The target is the ribonuclease P protein component from Haemophilus influenzae.

Target sequence: MVKLNFSRELRLLTPIQFKNVFEQPFRASTPEITILARKNNLEHPRLGLTVAKKHLKRAHERNRIKRLVRESFRLSQHRLPAYDFVFVAKNGIGKLDNSAFAQILEKLWQRHIRLAQKS

Starting minibinder sequence: EDDEEDFAIMLEILLAILEELEEGSKEYREAARAGERIAEFIEERIKKLDKRTTKVLREILKILIIYFANLQ

Folding the sequences together gives this model.
């Protein structure tokens, strides 16, 4: 049984991964969300999440955002290129309901898929 | 421009890492708080910084992100 590694897979970026993502990443943004991406040397994508308190002061709100992004990523992983993705929450993210959030994430995933195909 | 936006995003990432570390670690709580104050100070002044200073701070931010991410 392999469920013991699920939480380690959700910790998708090590210090080396963060260094690589800052080396000319692809960027896709809306006013509320930026997703950075950089090709990795694996055969699957990875996800890092950041949600600063200044955007959502309550911990349960930040955890809701993290859950929505992880679920979207998990469902999309077989379509996503072998890139390291970093999700960055911005102002206004807390106003998004689940449907709007999902639509924005799908748009940003598609943008990164297109950018990866052109590189 | 792209350099300013990249710098602002790096500050967002660093701040989130430090806040999570502060909440999850007694050992590193004070260092995380100090880092948060430094990141906030820089963020308030980002538009007043010259390009040379911004370039240096960007490299320092990379080092800080890597360091604090590794403590988790």
């Amino acid at each position: 049984m392999v469920k013991l590694n699920f939480s380690r897979e959700l910790r998708l970026l090590t210090p080396i991964q963060f260094k690589n993502v800052f080396e000319q990443p692809f960027r896709a943004s809306t006013p509320e969300i930026t997703i950075l991406a950089r090709k990795n040397n694996l055969e699957h994508p990875r996800l890092g999440l950041t949600v600063a308190k200044k955007h959502l002061k309550r911990a349960h709100e930040r955890n809701r955002i993290k859950r929505l992004v992880r679920e979207s990523f998990r469902l999309s992983q077989h379509r996503l290129p072998a890139y390291d993705f970093v999700f960055v929450a911005k102002n206004g993210i807390g106003k998004l309901d689940n449907s709007a959030f999902a639509q924005i994430l799908e748009k940003l995933w598609q943008r990164h898929i297109r950018l990866a195909q052109k590189s | 421009e792209d350099d300013e936006e990249d710098f602002a995003i790096m500050l967002e990432i660093l701040l989130a890492i430090l806040e999570e570390l502060e909440e999850g670690s007694k050992e590193y709580r004070e260092a995380a708080r100090a880092g948060e104050r430094i990141a906030e100070f820089i963020e308030e002044r980002i538009k007043k910084l010259d390009k040379r200073t911004t370039k240096v701070l960007r490299e320092i931010l990379k080092i800080l992100i890597i360091y604090f991410a590794n403590l988790q």

All structures here are predicted, and every binding outcome is computed from them rather than measured.

The first variant carries E12D and scores far above the starting design. In the binder's first helix, E12 forms a salt bridge with target K54, and both hydrogen-bonds to and rests against target H55. D12 gives up the salt bridge but keeps both H55 contacts. The shorter acid may fit better beside H55, though the contacts alone do not explain so large a gain. This variant becomes the current lead.

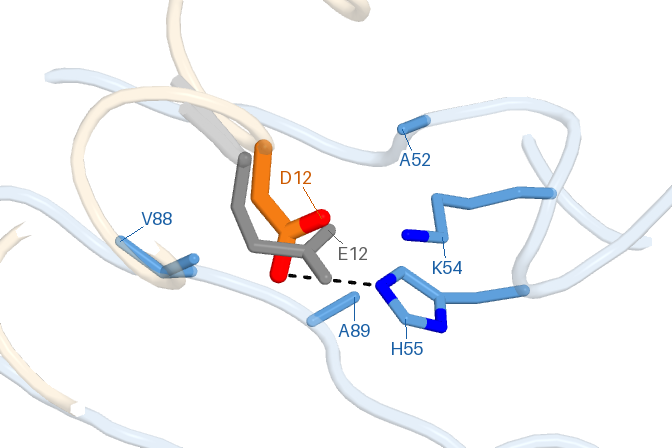
E12D beside target K54 and H55, with the old side chain in gray, the new one in orange and target residues in blue. In every panel, a dashed line is a polar contact in that particular model; the text follows the consensus of the predictions, so the two can differ.

With D6E and E19W together, predicted affinity falls sharply. In the current lead, binder D6 pairs with target R27, while binder E19 lies against target A52 and K53 and hydrogen-bonds to the K53 backbone. The variant cannot be placed reliably on the target, so its contacts are unknown. A bulky tryptophan may not suit the polar site at 19, but the two replacements are not separated, and both are dropped.

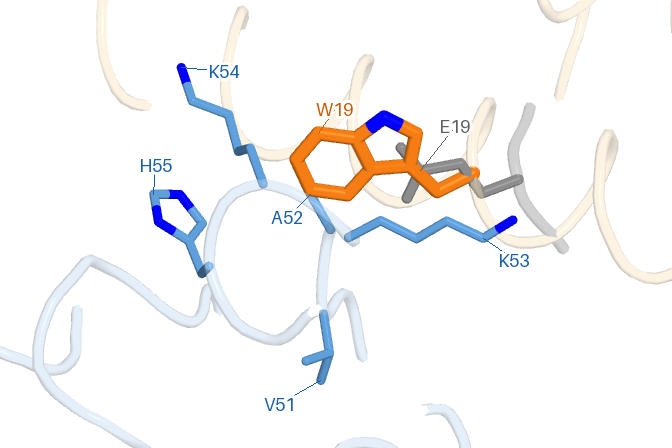
E19W laid onto the earlier design's pose, near target A52, K53 and K54.

Next come M10Y and L15Y, and the modelled interaction gets stronger. On the first helix, M10 only grazes target F22, and L15 hardly reaches target A52 and K54. Y10 now packs against F22 and Y15 against K54. The larger rings plausibly cover surface that was left open, outweighing the contacts that binder E5 and I9 lose with target R27. Both tyrosines join the current lead.

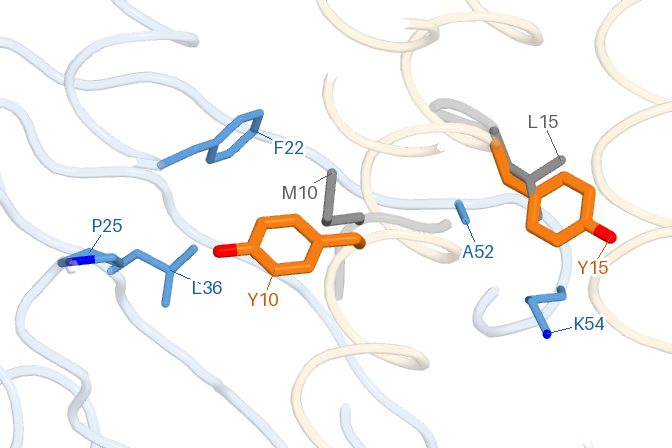
M10Y and L15Y with target F22, L36, A52 and K54.

The pair E20Q and E23K scores far below the current lead. Binder E20 forms a salt bridge with target K66, and binder E23 with target K53 and R62. Neutral Q20 scarcely meets K66, while K23 brings a positive charge close to it. Trading attraction for repulsion at this basic patch is the likely cause, and the glutamates stay.

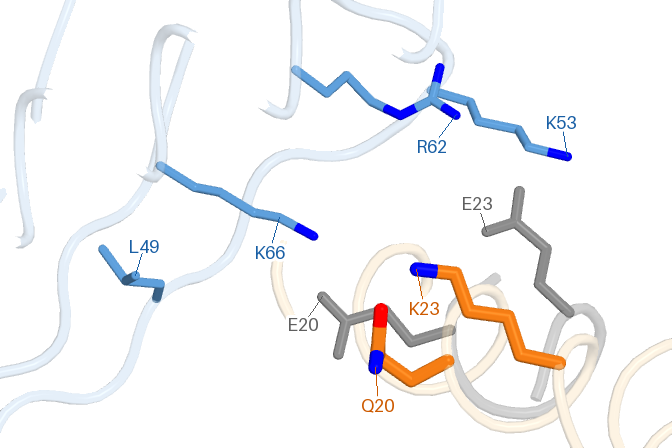
E20Q and E23K facing target K53, R62 and K66.

E23D alone leaves predicted affinity about the same. The shorter acid still pairs with target K53 but no longer with R62, which suggests that one salt bridge can suffice here while the negative charge remains. The current lead keeps E23.

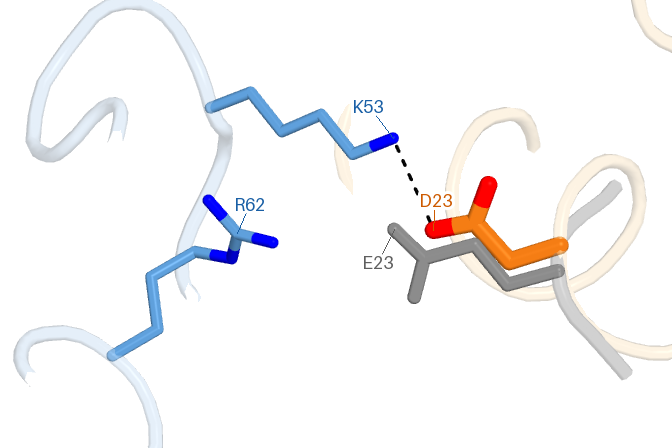
E23D next to target K53 and R62.

Combining I17A, K62R and N70Y is expected to hurt binding greatly. Binder I17 rests on target F18, whereas A17 makes no consistent contact. On the third helix, R62 and Y70 touch target F22 and P15 respectively, as their predecessors do. Elsewhere, binder Y15 leaves target K54 and binder E23 loses both salt bridges. The binder may be settling differently, but no single replacement can be blamed from this variant, and none is kept.

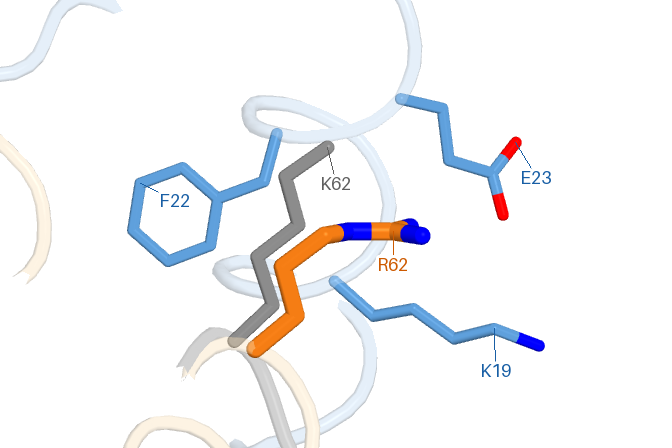
Binder K62R near target K19, F22 and E23.

Predicted affinity rises with E19D and N70S. Binder D19 keeps the packing and backbone hydrogen bond at target K53, although it no longer touches A52. S70 sits against target P15 as N70 does, and binder E23 gains packing against K53. Shorter side chains may allow a closer fit, but the credit belongs to the pair, and both are carried forward.

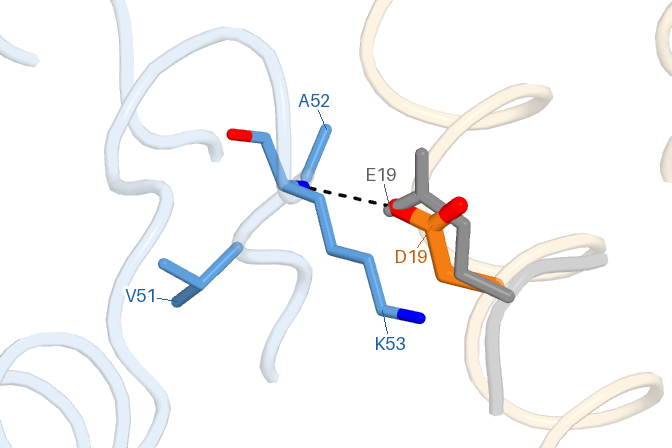
E19D alongside target V51, A52 and K53.

The I66V variant scores about level with the current lead. Either side chain on the third helix touches target P15 and K19, so the extra carbon of isoleucine appears to add little. I66 remains in place.

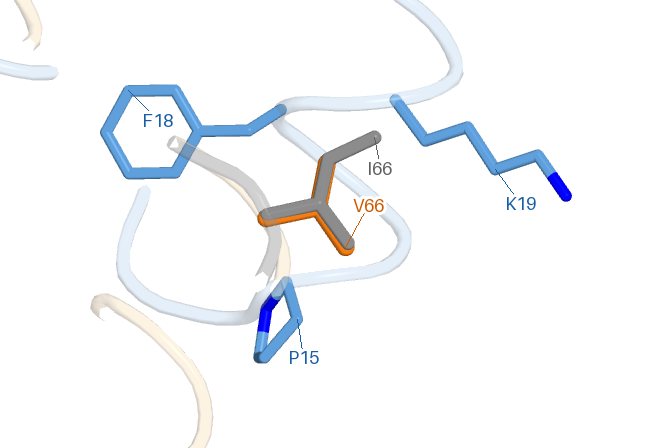
I66V with target P15, F18 and K19.

With D12I, the modelled interaction gets weaker. Isoleucine still lies against target H55 and also reaches V88 and K90, but its side chain cannot hydrogen-bond to H55. Binder A69 gains contact with target P15, while binder E23 loses its salt bridge to target R62. The added packing apparently fails to repay the lost polar contacts, so D12 stays.

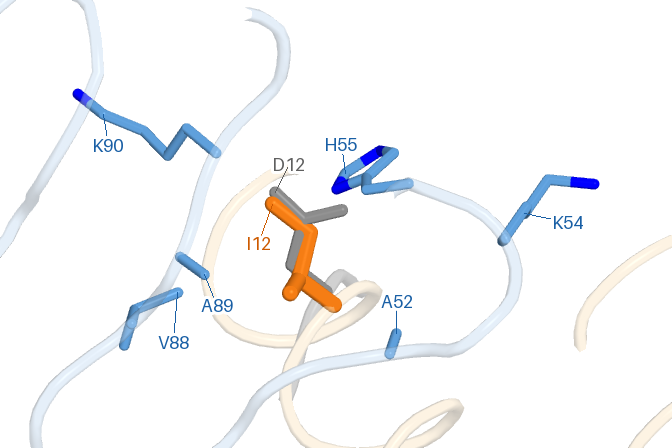
D12I among target H55, V88 and K90.

I9K and Y10M together score far below the current lead. Binder I9 normally nestles against target R27, T34 and L36, and Y10 against target F22. The prediction yields no trustworthy bound arrangement for this variant. A lysine would probably be unwelcome on a partly hydrophobic strand surface beside an arginine, and removing the aromatic ring may add to the cost. Neither is adopted.

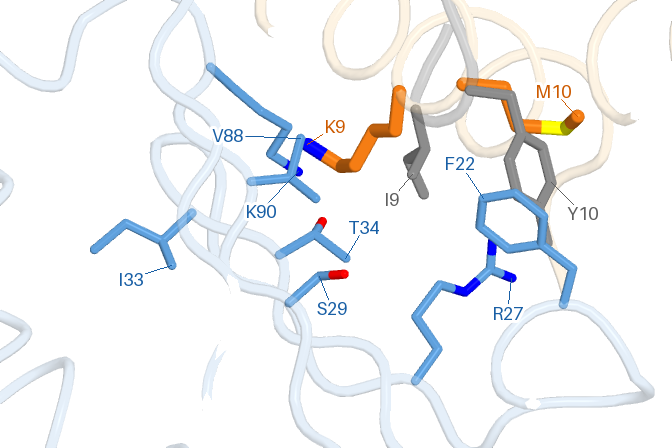
I9K and Y10M superimposed on the earlier design's pose, near target F22, R27, T34 and V88.

Introducing E5D and A16D makes predicted affinity fall steeply. Binder position 5 only brushes the target with either acid. A16, however, sits directly against target T50, V51 and A52. D16 keeps those contacts and adds a hydrogen bond to the V51 backbone, and binder A69 picks up target P15. Burying a charge in a space suited to alanine may cost more than a hydrogen bond returns, although A16D is not tested alone. The current lead is unchanged.

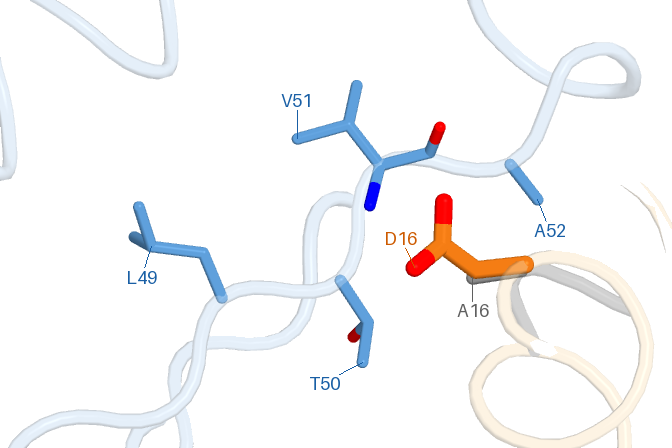
A16D against target T50, V51 and A52.

The modelled interaction gets much weaker with D19L, E23D and K62M. Binder L19 touches target K53 and R62 but loses the hydrogen bond to the K53 backbone. D23 holds no stable contact, where E23 has two salt bridges, and binder M62 lies on target F22 much as the lysine does. Since E23D alone made little difference in an earlier lead, the loss probably involves the other replacements or the combination. All three are discarded.

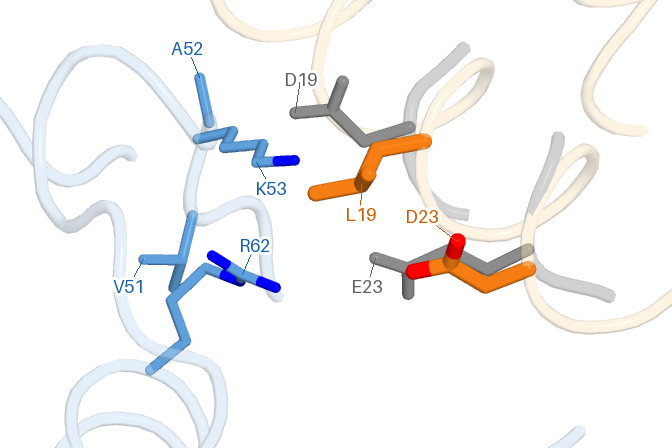
D19L and E23D near target K53 and R62.

On its own, K62R scores below the current lead. Lysine and arginine at this binder position both lean on target F22 and carry the same charge, so the contacts do not explain the decline. The lysine is retained.

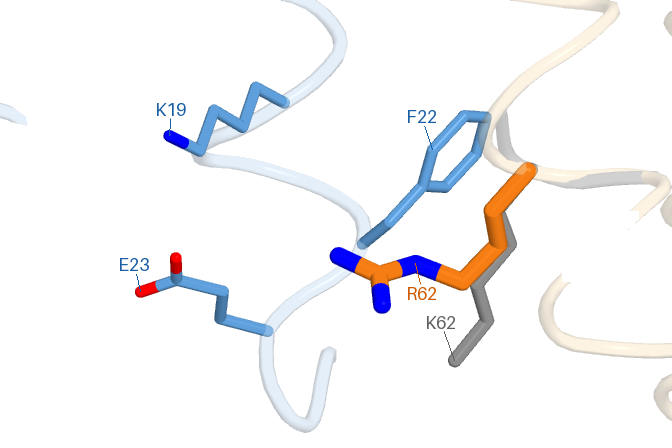
Binder K62R with target F22 and its neighbours K19 and E23.

I65L is expected to hurt binding by a large margin. From the third helix, I65 touches both F18 and F22 of the target, while L65 reaches only F22. The two side chains are the same size but branch at different carbons, so shape is the likely reason that only isoleucine spans both rings. I65 stays.

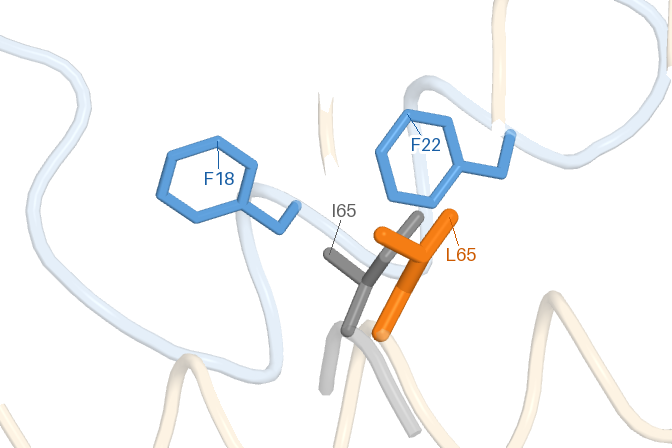
I65L beside target F18 and F22.

With D6E, I66V and A69M, predicted affinity rises. Binder A69 touches only target F18, whereas M69 covers both P15 and F18. V66 keeps target K19 but leaves P15, and binder I17 loses its contact with F18. E6 hardly reaches target R27, and binder D2 takes over the salt bridge that D6 made. Methionine filling space over P15 and F18 is a plausible source of the gain, though no variant isolates it. All three are kept.

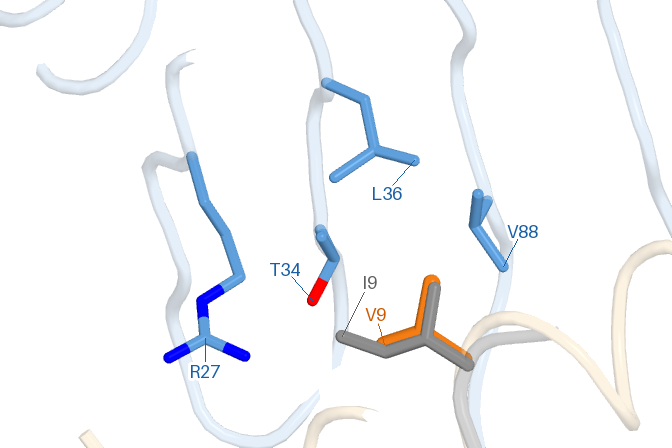
I9V with target R27, T34, L36 and V88.

That last description of three replacements belongs after another variant, I9V, which is made before them and scores about the same as the lead of that stage. Binder V9 keeps target T34 and L36 and trades R27 for V88, suggesting that either branched hydrophobic side chain suits this strand surface. I9 is retained.

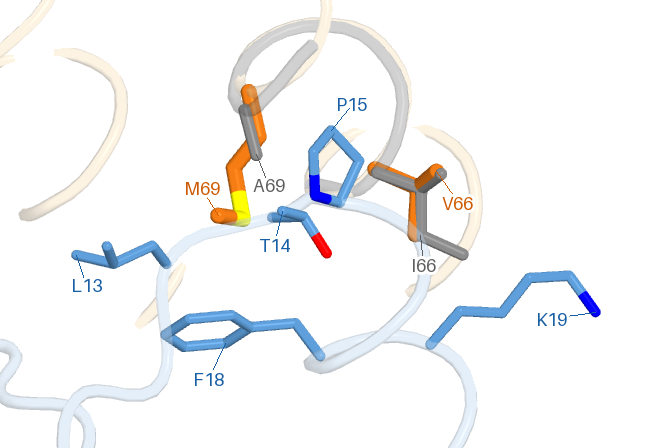
A69M and I66V with target P15, F18 and K19.

The best design overall carries D6E, M10Y, E12D, L15Y, E19D, I66V, A69M and N70S. It scores far above the start, and its interface is predicted with confidence.

Final sequence: EDDEEEFAIYLDILYAILDELEEGSKEYREAARAGERIAEFIEERIKKLDKRTTKVLREILKILIVYFMSLQ

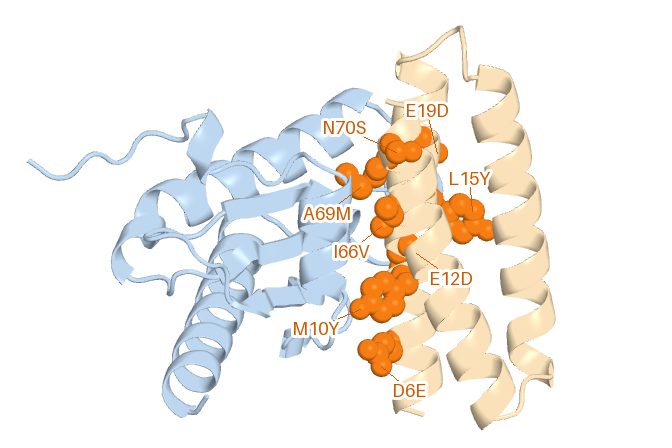
The final complex, with the target in pale blue, the binder in pale orange and side chains that differ from the start as orange spheres.

The predictions favor a binder that combines close hydrophobic packing with well-placed acids. On the target helix bearing P15, F18 and F22, they favor binder Y10, isoleucine rather than leucine at 65, lysine rather than arginine at 62, and M69, with Y15 lying against target K54 elsewhere. The tyrosines and methionine are supported only as parts of combinations. Positions 9 and 66 accept isoleucine or valine, I13 packs against target F22 and V88, and position 16 appears best kept small and uncharged.

On the polar side, the predictions favor aspartates at binder 12 and 19, hydrogen-bonding to target H55 and the K53 backbone, and acids at 20 and 23 facing target K53, R62 and K66. Variants that put hydrophobic side chains at 12 or 19, a positive charge at 9 or 23, an acid at 16 or alanine at 17 all score lower, mostly in combination with other replacements, so these are the changes to avoid.